User: The target is an SRPBCC family protein.

Target sequence: MADRTSSSITIEADRAEIMAVIADLESYPSWASGIREVTVEETGPDGRASRARLTFDGGPFSDTVGLAYQWDGDEQVRWELVDKGSVVTGLHGSYRLAPVDGGTEVTYELAVDVRVPMIGMVRRKAEKRIIDSALKGLKRRVEG

Starting minibinder: DEIDFENMTKEDIEKFVKKIAEIFKDEDDEEEDEKFKKELEEMAEKFKNPEYFRNFVIFFYMII

Here is the predicted structure of the unmutated complex.
Amino acid sequence: MADRTSSSITIEADRAEIMAVIADLESYPSWASGIREVTVEETGPDGRASRARLTFDGGPFSDTVGLAYQWDGDEQVRWELVDKGSVVTGLHGSYRLAPVDGGTEVTYELAVDVRVPMIGMVRRKAEKRIIDSALKGLKRRVEG
Amino acid sequence: DEIDFENMTKEDIEKFVKKIAEIFKDEDDEEEDEKFKKELEEMAEKFKNPEYFRNFVIFFYMII
């Protein structure tokens, strides 16, 4: 099992505010870089998505995957790919939210598999770019 | 310019690989940057298979 790529950012808001933005999946196309469309397919007892279909935006290209979500209050959310795309064949991700002075530390962990043998540094830099873009977008969306 | 995945040339592959290397350039860590370039070139040998090149292009368009 390969190590996951991760990074953290501090957002000046409490965990509930941040998780509310993270859980609002169908709004992602309006603020999350690289997301063209999201459809929530199933909702769990907490009113949050348990299944969603996401289309990634590659300009003239796109790929659509199905994801399963597991929520742990406002502390953590995890997701994994359950329906493969044409290019994206594996996806495991999580946000973990921890209170800190002045806000919340948000840690994003990601592992992505694709129908191209990605090796070593290329894989990690690709994953890190996804993580950094997501964290910056989330911070901007939450803090305004 | 659009890439014709069915009729791609070695020059098409090299151009895209060079674009990716520039986008991911790490000016503060030359050793990491050189390892990234080397690994990308090793992957590029597999791009003679147009399915691999197409998927690589699509994936990187989705993340850049």

All structures and changes in binding here are predictions, not measurements.

The first round is K35E/E39D/M43R/F56L. Binder Lys35 and Glu39 touch target Met121, with Glu39 also hydrogen-bonding to the backbone there. Binder Met43 lies against target Met118, Ile119 and Val122, and binder Phe56 against Val116. What happens?

Advisor: Predicted affinity decreases sharply, and no reliable pose emerges. Putting a charge beside a nonpolar patch and shortening Glu39 may both contribute. The starting design remains the baseline.

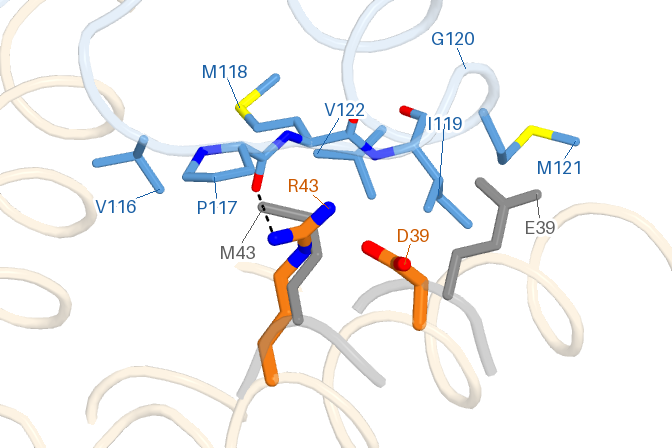
M43R and E39D beside target Val116 to Val122, with old side chains gray, new ones orange and target residues blue. Each close-up shows one of several predicted models, with close polar atoms joined by dashes; only those that persist from model to model count as bonds in the text.

User: What about M43Q/N55Y/I63V? Besides Met43, this replaces binder Asn55, which meets target Val87 and Arg115, and Ile63, which meets target Ala126, Arg129 and Ile130.

Advisor: It comes out far behind in the prediction. Gln43 trades packing for a hydrogen bond to the backbone of target Pro117. Tyr55 loses the bond to target Arg115's backbone, while Val63 keeps its neighbors. Extra bulk at 55 or a looser fit at 63 could be responsible.

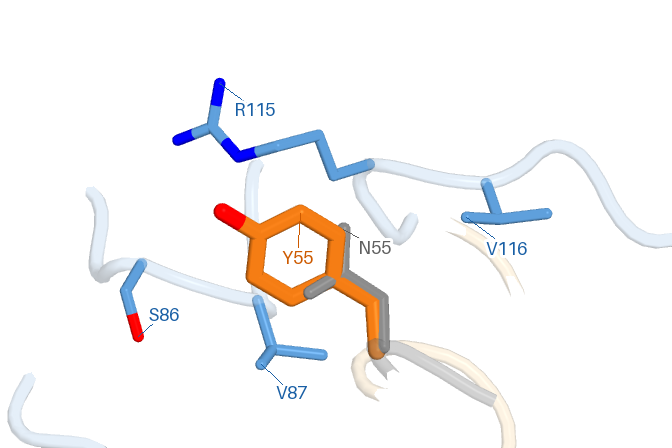
N55Y beside target Ser86, Val87, Arg115 and Val116.

User: And I23A/Y52D/Y61R? Binder Ile23 grazes target Arg129, Tyr52 rests on target Pro117, and Tyr61 covers target Gly58, Pro60 and Phe61.

Advisor: Predicted affinity increases, and all three substitutions enter the baseline. Ala23 makes a backbone hydrogen bond with target Arg129, Asp52 brushes target Val116, and Arg61 keeps tyrosine's partners. A smaller residue at 23 may let Arg129 approach, and arginine's long stem can pack against a loop, but no substitution can be credited individually.

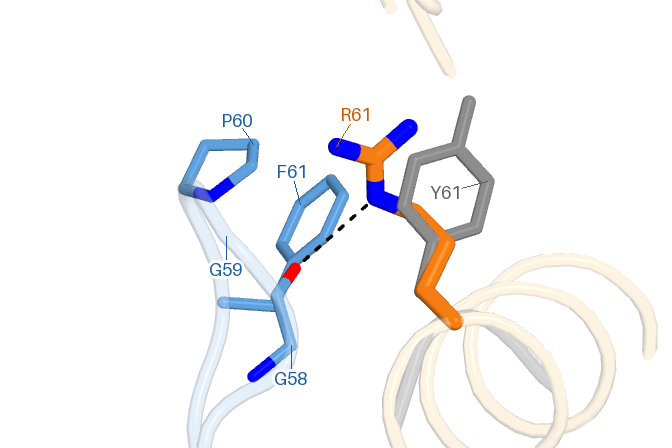
Y61R beside target Gly58, Gly59, Pro60 and Phe61.

User: How does M43Q/N55Y/F60M fare? Binder Met43 contacts target Val116, Met118, Ile119 and Val122, Asn55 contacts target Val87 and Arg115, and Phe60 contacts target Val122.

Advisor: The prediction puts it behind the baseline. Gln43 bonds to the target backbone at Pro117 and Ile119, and Tyr55 bonds to target Arg115, but Met60 finds no lasting partner. Binder Glu39 also loses its backbone bonds. Removing the Phe60 ring or introducing Tyr55 may outweigh the gains.

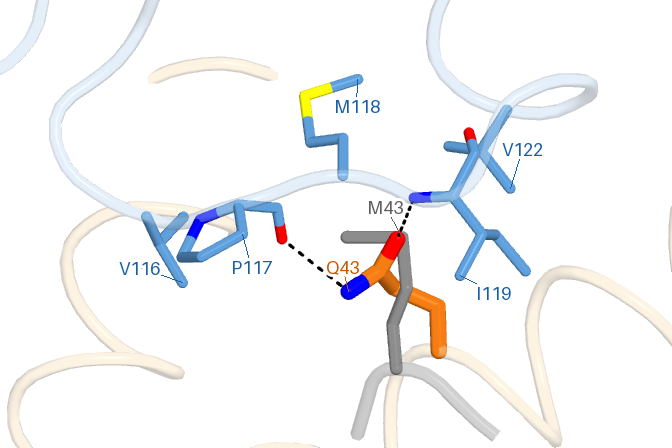
M43Q beside target Pro117, Met118, Ile119 and Val122.

User: Next is I58L/F59M/M62T. Binder Ile58 touches target Phe61 and Val87. Phe59 sits among target Val112, Val114, Met118 and Ala126, and Met62 reaches target Phe56, Asp57 and Asp63.

Advisor: There is a large decrease in predicted affinity, with no dependable placement of the binder. Its third helix probably needs particular shapes here, which a flexible chain at 59 and a short one at 62 may not supply.

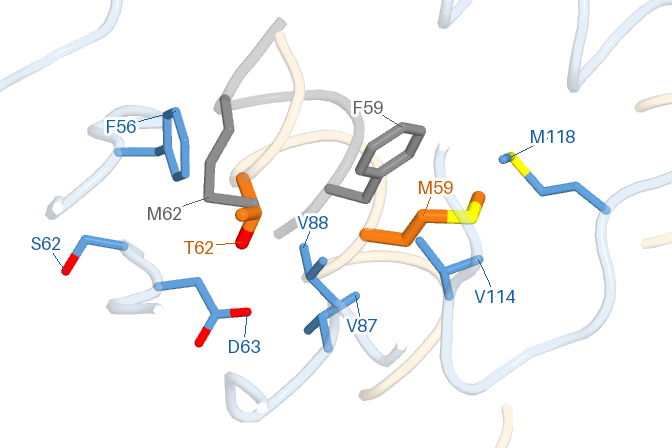
F59M and M62T near target Phe56, Asp63, Val114 and Met118.

User: What does E39D/R61H/I63T do? Binder Glu39 bonds to the backbone of target Met121 and Val122, Arg61 lies on target Gly58, Pro60 and Phe61, and Ile63 on target Ala126 and Ile130.

Advisor: This variant falls well behind in the prediction. Asp39 touches only target Ile119, and His61 only target Gly58 and Gly59. Thr63 keeps its contacts, but binder Ile64 leaves target Arg129. Poorer loop coverage and a polar group beside target Ile130 are plausible costs.

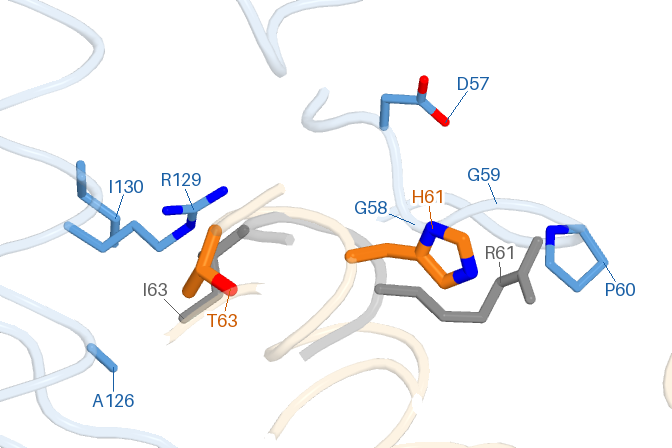
R61H and I63T near target Gly58, Pro60, Ala126 and Ile130.

User: And F5Q/K35L/E39I/F60K? Binder Phe5 meets target Phe61, Lys35 and Glu39 meet target Met121, and Phe60 meets target Val122.

Advisor: Predicted affinity decreases steeply. The pose is too uncertain to give new contacts, but replacing phenylalanines with polar residues could weaken both the interface and the binder's own packing.

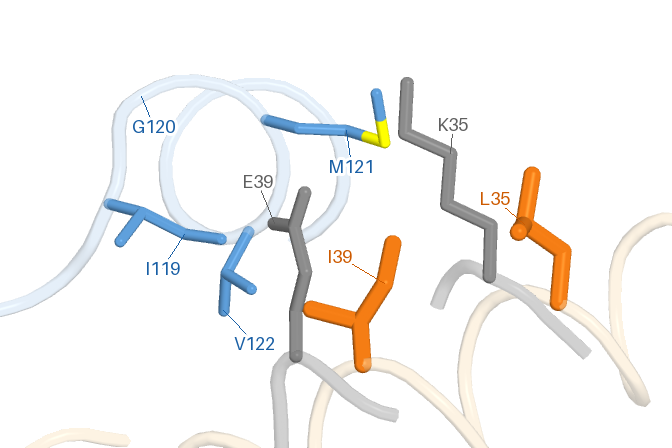
E39I and K35L beside target Ile119 to Val122.

User: How about F36D/L40F/I58K? Binder Phe36 rests against target Met121, Val122 and Lys125, Leu40 against target Val122, and Ile58 against target Phe61 and Val87.

Advisor: It lands far behind in the prediction, without a settled pose. Charges at 36 and 58 would probably have to shed water against largely nonpolar surfaces, and a ring at 40 may crowd its neighbors.

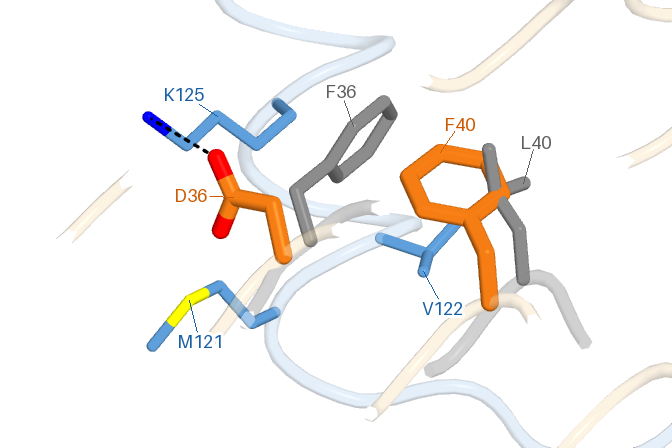
F36D and L40F beside target Met121, Val122 and Lys125.

User: This round is I58Q/M62L/I64Y. Binder Ile58 contacts target Phe61 and Val87, Met62 contacts target Phe56, Asp57 and Asp63, and Ile64 has packing and a backbone hydrogen bond with target Arg129.

Advisor: Predicted affinity decreases. Gln58 keeps the same partners, Leu62 touches target Phe56 and Phe61 but neither aspartate, and Tyr64 only skims Arg129. Binder Phe5 also leaves target Phe61. Leucine's shorter reach and a looser chain end may explain the loss.

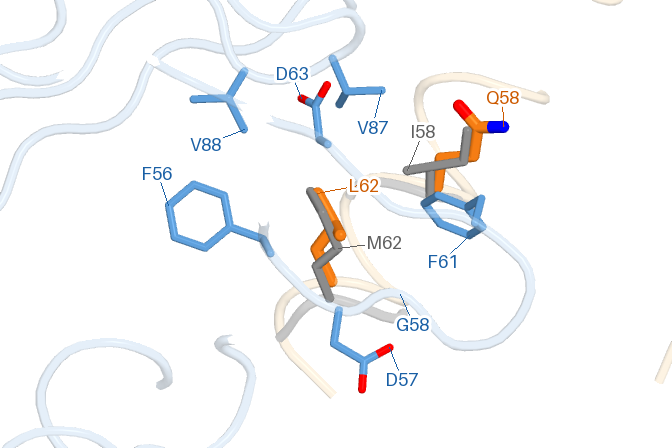
M62L and I58Q near target Phe56, Phe61, Asp63 and Val87.

User: What happens with F24R/F36V/M62I/I64V? Binder Phe24 spans target Lys125, Ala126 and Arg129, and Phe36 lies further along that target helix. Met62 reaches target Phe56, and Ile64 touches target Arg129.

Advisor: In the prediction it comes out a long way behind, and its placement is unresolved. Arg24 would face positive target side chains, so repulsion is plausible, as is lost packing from the smaller Val36.

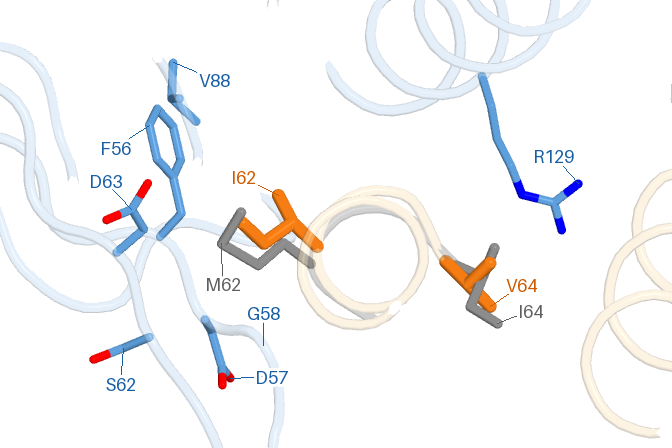
M62I and I64V near target Phe56, Asp57, Asp63 and Arg129.

User: And E32D/I58F/M62A? Binder Glu32 touches target Met121 and forms a salt bridge with target Lys125. Ile58 sits on target Phe61 and Val87, and Met62 on target Phe56, Asp57 and Asp63.

Advisor: It comes out behind in the prediction. Asp32 keeps the salt bridge. Phe58 spreads onto target Phe56, Gly58, Ser62 and Asp63, while Ala62 hardly reaches the target. The ring seems to take over some of methionine's space, perhaps without fully compensating.

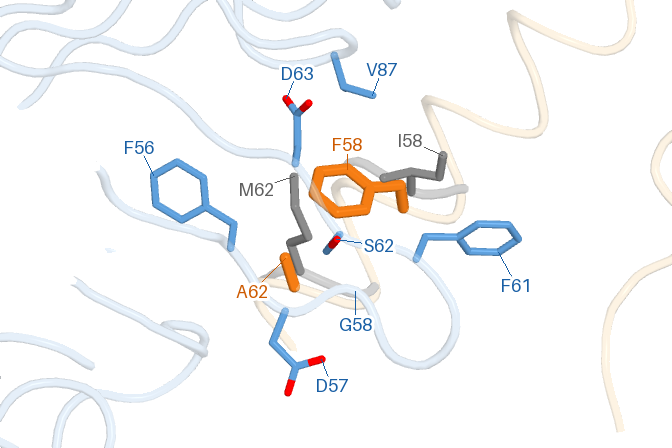
I58F and M62A near target Phe56, Phe61, Asp63 and Val87.

User: What about A23D/F24E/K35A/E39M? Binder Ala23 and Phe24 engage target Arg129, while Lys35 and Glu39 engage target Met121.

Advisor: Predicted affinity decreases greatly, and no trustworthy complex results. Acidic residues might seem suited to target Lys125 and Arg129, but the Phe24 ring probably packs against their hydrocarbon stems, which glutamate would do poorly. The substitutions beside target Met121 may add to the cost.

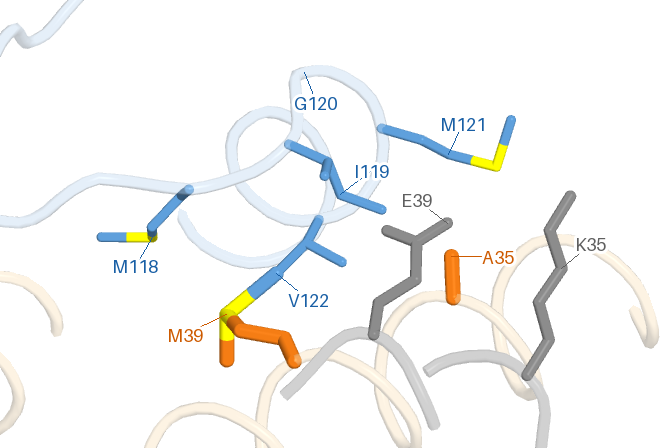
E39M and K35A beside target Met118 to Val122.

User: Next is E32F/F36Y/M43G/F47H. Binder Glu32 and Phe36 both contact target Met121 and Lys125, Met43 covers the target loop around Met118, and Phe47 touches target Val116.

Advisor: The prediction places it far behind, with no clear pose. Phe32 cannot form the salt bridge, and glycine at 43 removes a side chain and may destabilize the binder's second helix.

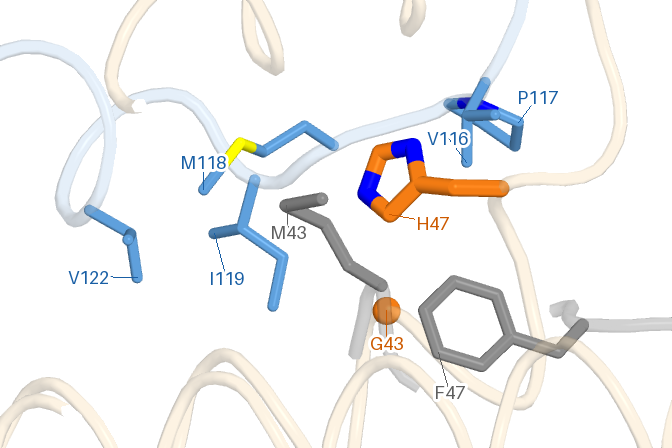
M43G and F47H near target Val116, Met118, Ile119 and Val122.

User: How does A23Y/L40M/F59I fare? Binder Ala23 bonds to target Arg129, Leu40 touches target Val122, and Phe59 sits among target Val112, Val114, Met118 and Ala126.

Advisor: A large decrease in predicted affinity follows, and the new contacts are uncertain. Isoleucine may not fill the space that the ring occupies, and tyrosine at 23 could crowd target Arg129.

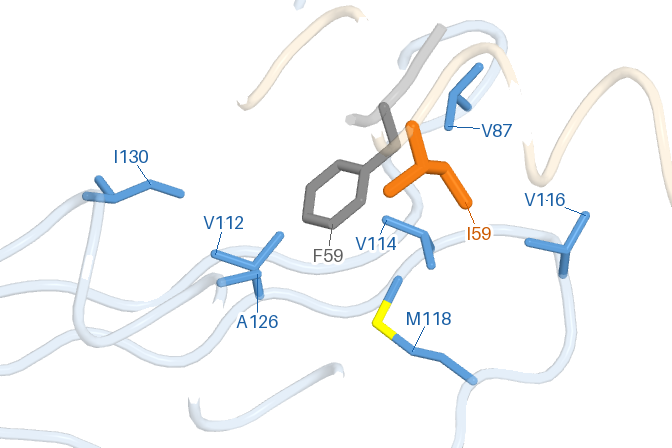
F59I among target Val112, Val114, Met118 and Ala126.

User: And I58Y/F60S/I63F/I64Y? Binder Ile58 meets target Phe61 and Val87, Phe60 meets target Val122, Ile63 meets target Ala126 and Ile130, and Ile64 meets target Arg129.

Advisor: This design comes out far behind in the prediction. Tyr58 retains its partners, but Ser60 has no stable contact, Phe63 loses target Ile130, and Tyr64 merely brushes target Arg129. Larger rings apparently fit the binder's tip poorly, and serine is probably too small to replace Phe60.

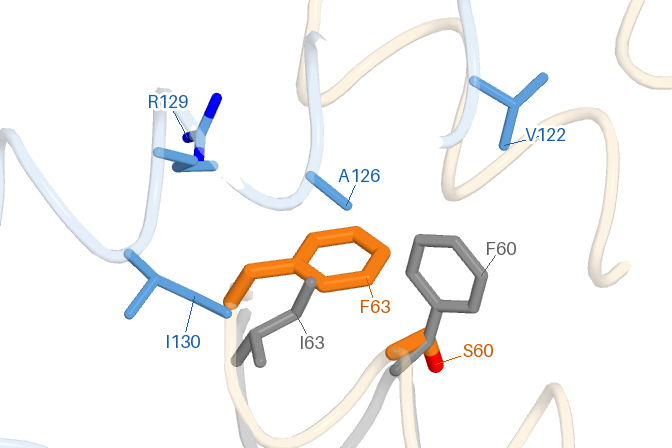
I63F and F60S beside target Val122, Ala126, Arg129 and Ile130.

User: What does F5Q/F59A/R61T/I64Y do? Binder Phe5 and Arg61 touch target Phe61, Phe59 occupies the patch around target Val114, and Ile64 lies against target Arg129.

Advisor: Predicted affinity decreases heavily, leaving no credible pose. Alanine at 59 would probably open a cavity in the interface, while the other substitutions may loosen its edges.

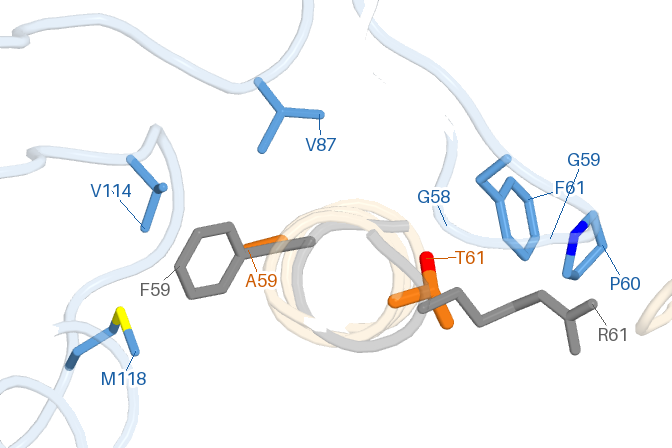
R61T and F59A near target Pro60, Phe61, Val114 and Met118.

User: How about F5L/F59N/R61V/I63F? Binder Phe5 and Arg61 again start on target Phe61, Phe59 by target Val114, and Ile63 on target Ala126 and Ile130.

Advisor: It ends up far behind in the prediction and cannot be placed reliably. Asparagine likely suits the nonpolar patch badly. Every variant replacing Phe59 has fared much worse, although each carries other substitutions too.

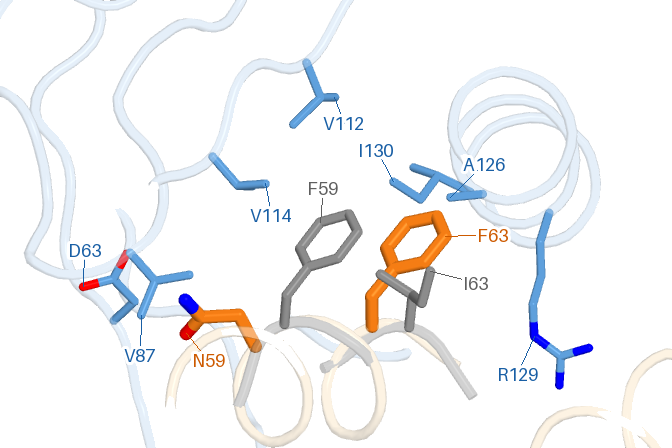
I63F and F59N, laid onto the earlier design's pose, near target Val112, Val114, Ala126 and Ile130.

User: And K19E/E42K/M43Q/P50K? Binder Lys19, Glu42 and Pro50 have no persistent target contact, while Met43 touches target Val116, Met118, Ile119 and Val122.

Advisor: It comes out ahead in the prediction and becomes the baseline. Gln43 hydrogen-bonds to the backbone of target Pro117 and Ile119 while still packing against Met118 and Ile119. Lys42 grazes target Ile119, and Glu19 and Lys50 stay off the interface. Binder Lys46 gains target Ile119, and Asp52 and Asn55 gain target Val116, though Glu39 loses its backbone bonds.

Glutamine may suit a loop offering both nonpolar side chains and free backbone groups. However, M43Q also appears in two losing rounds, both with N55Y, so its companions evidently matter. Removing proline from the third helix might also help.

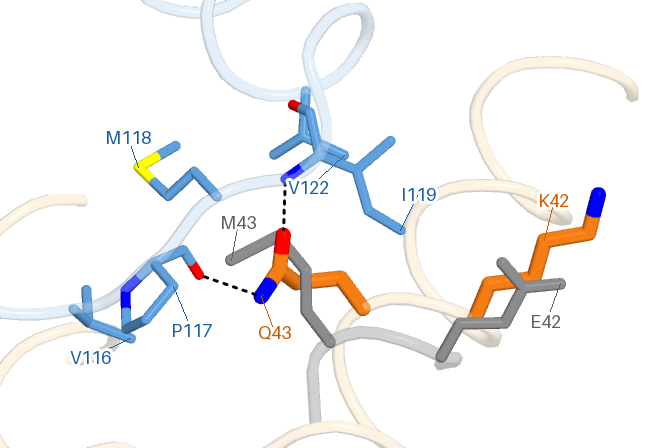
M43Q and E42K beside target Val116, Pro117, Met118 and Ile119.

User: Which design is best overall?

Advisor: The current baseline, carrying K19E/I23A/E42K/M43Q/P50K/Y52D/Y61R, which comes out far ahead of the start in the prediction.

Final sequence: DEIDFENMTKEDIEKFVKEIAEAFKDEDDEEEDEKFKKELEKQAEKFKNKEDFRNFVIFFRMII

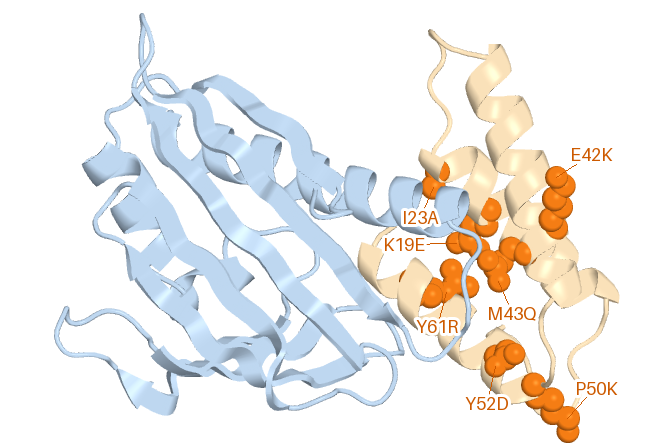
The final complex, with the target pale blue, the binder pale orange and side chains that differ from the start as orange spheres.

User: What does this target want from a binder?

Advisor: The predictions favor a closely fitted nonpolar center. On the binder's third helix, that means Phe59 against target Val112, Val114 and Met118, Phe60 against target Val122, isoleucines at 58 and 63, and a long, flexible Met62 reaching target Phe56. Binder Phe24, Phe36, Leu40 and Ile64 cover the target helix from Met121 to Arg129.

Around that center, they favor a small residue at binder position 23, an acid at 32 facing target Lys125, Asn55 by target Arg115, Arg61 along the target's Gly58 loop, and Gln43 bonding to the target backbone. Because the substitutions come in groups, these individual preferences are inferences.

The predictions disfavor charged or much smaller residues in the nonpolar center, bulky rings at 55, 63 or 64, and even conservative-looking replacements of Phe59 or Met62.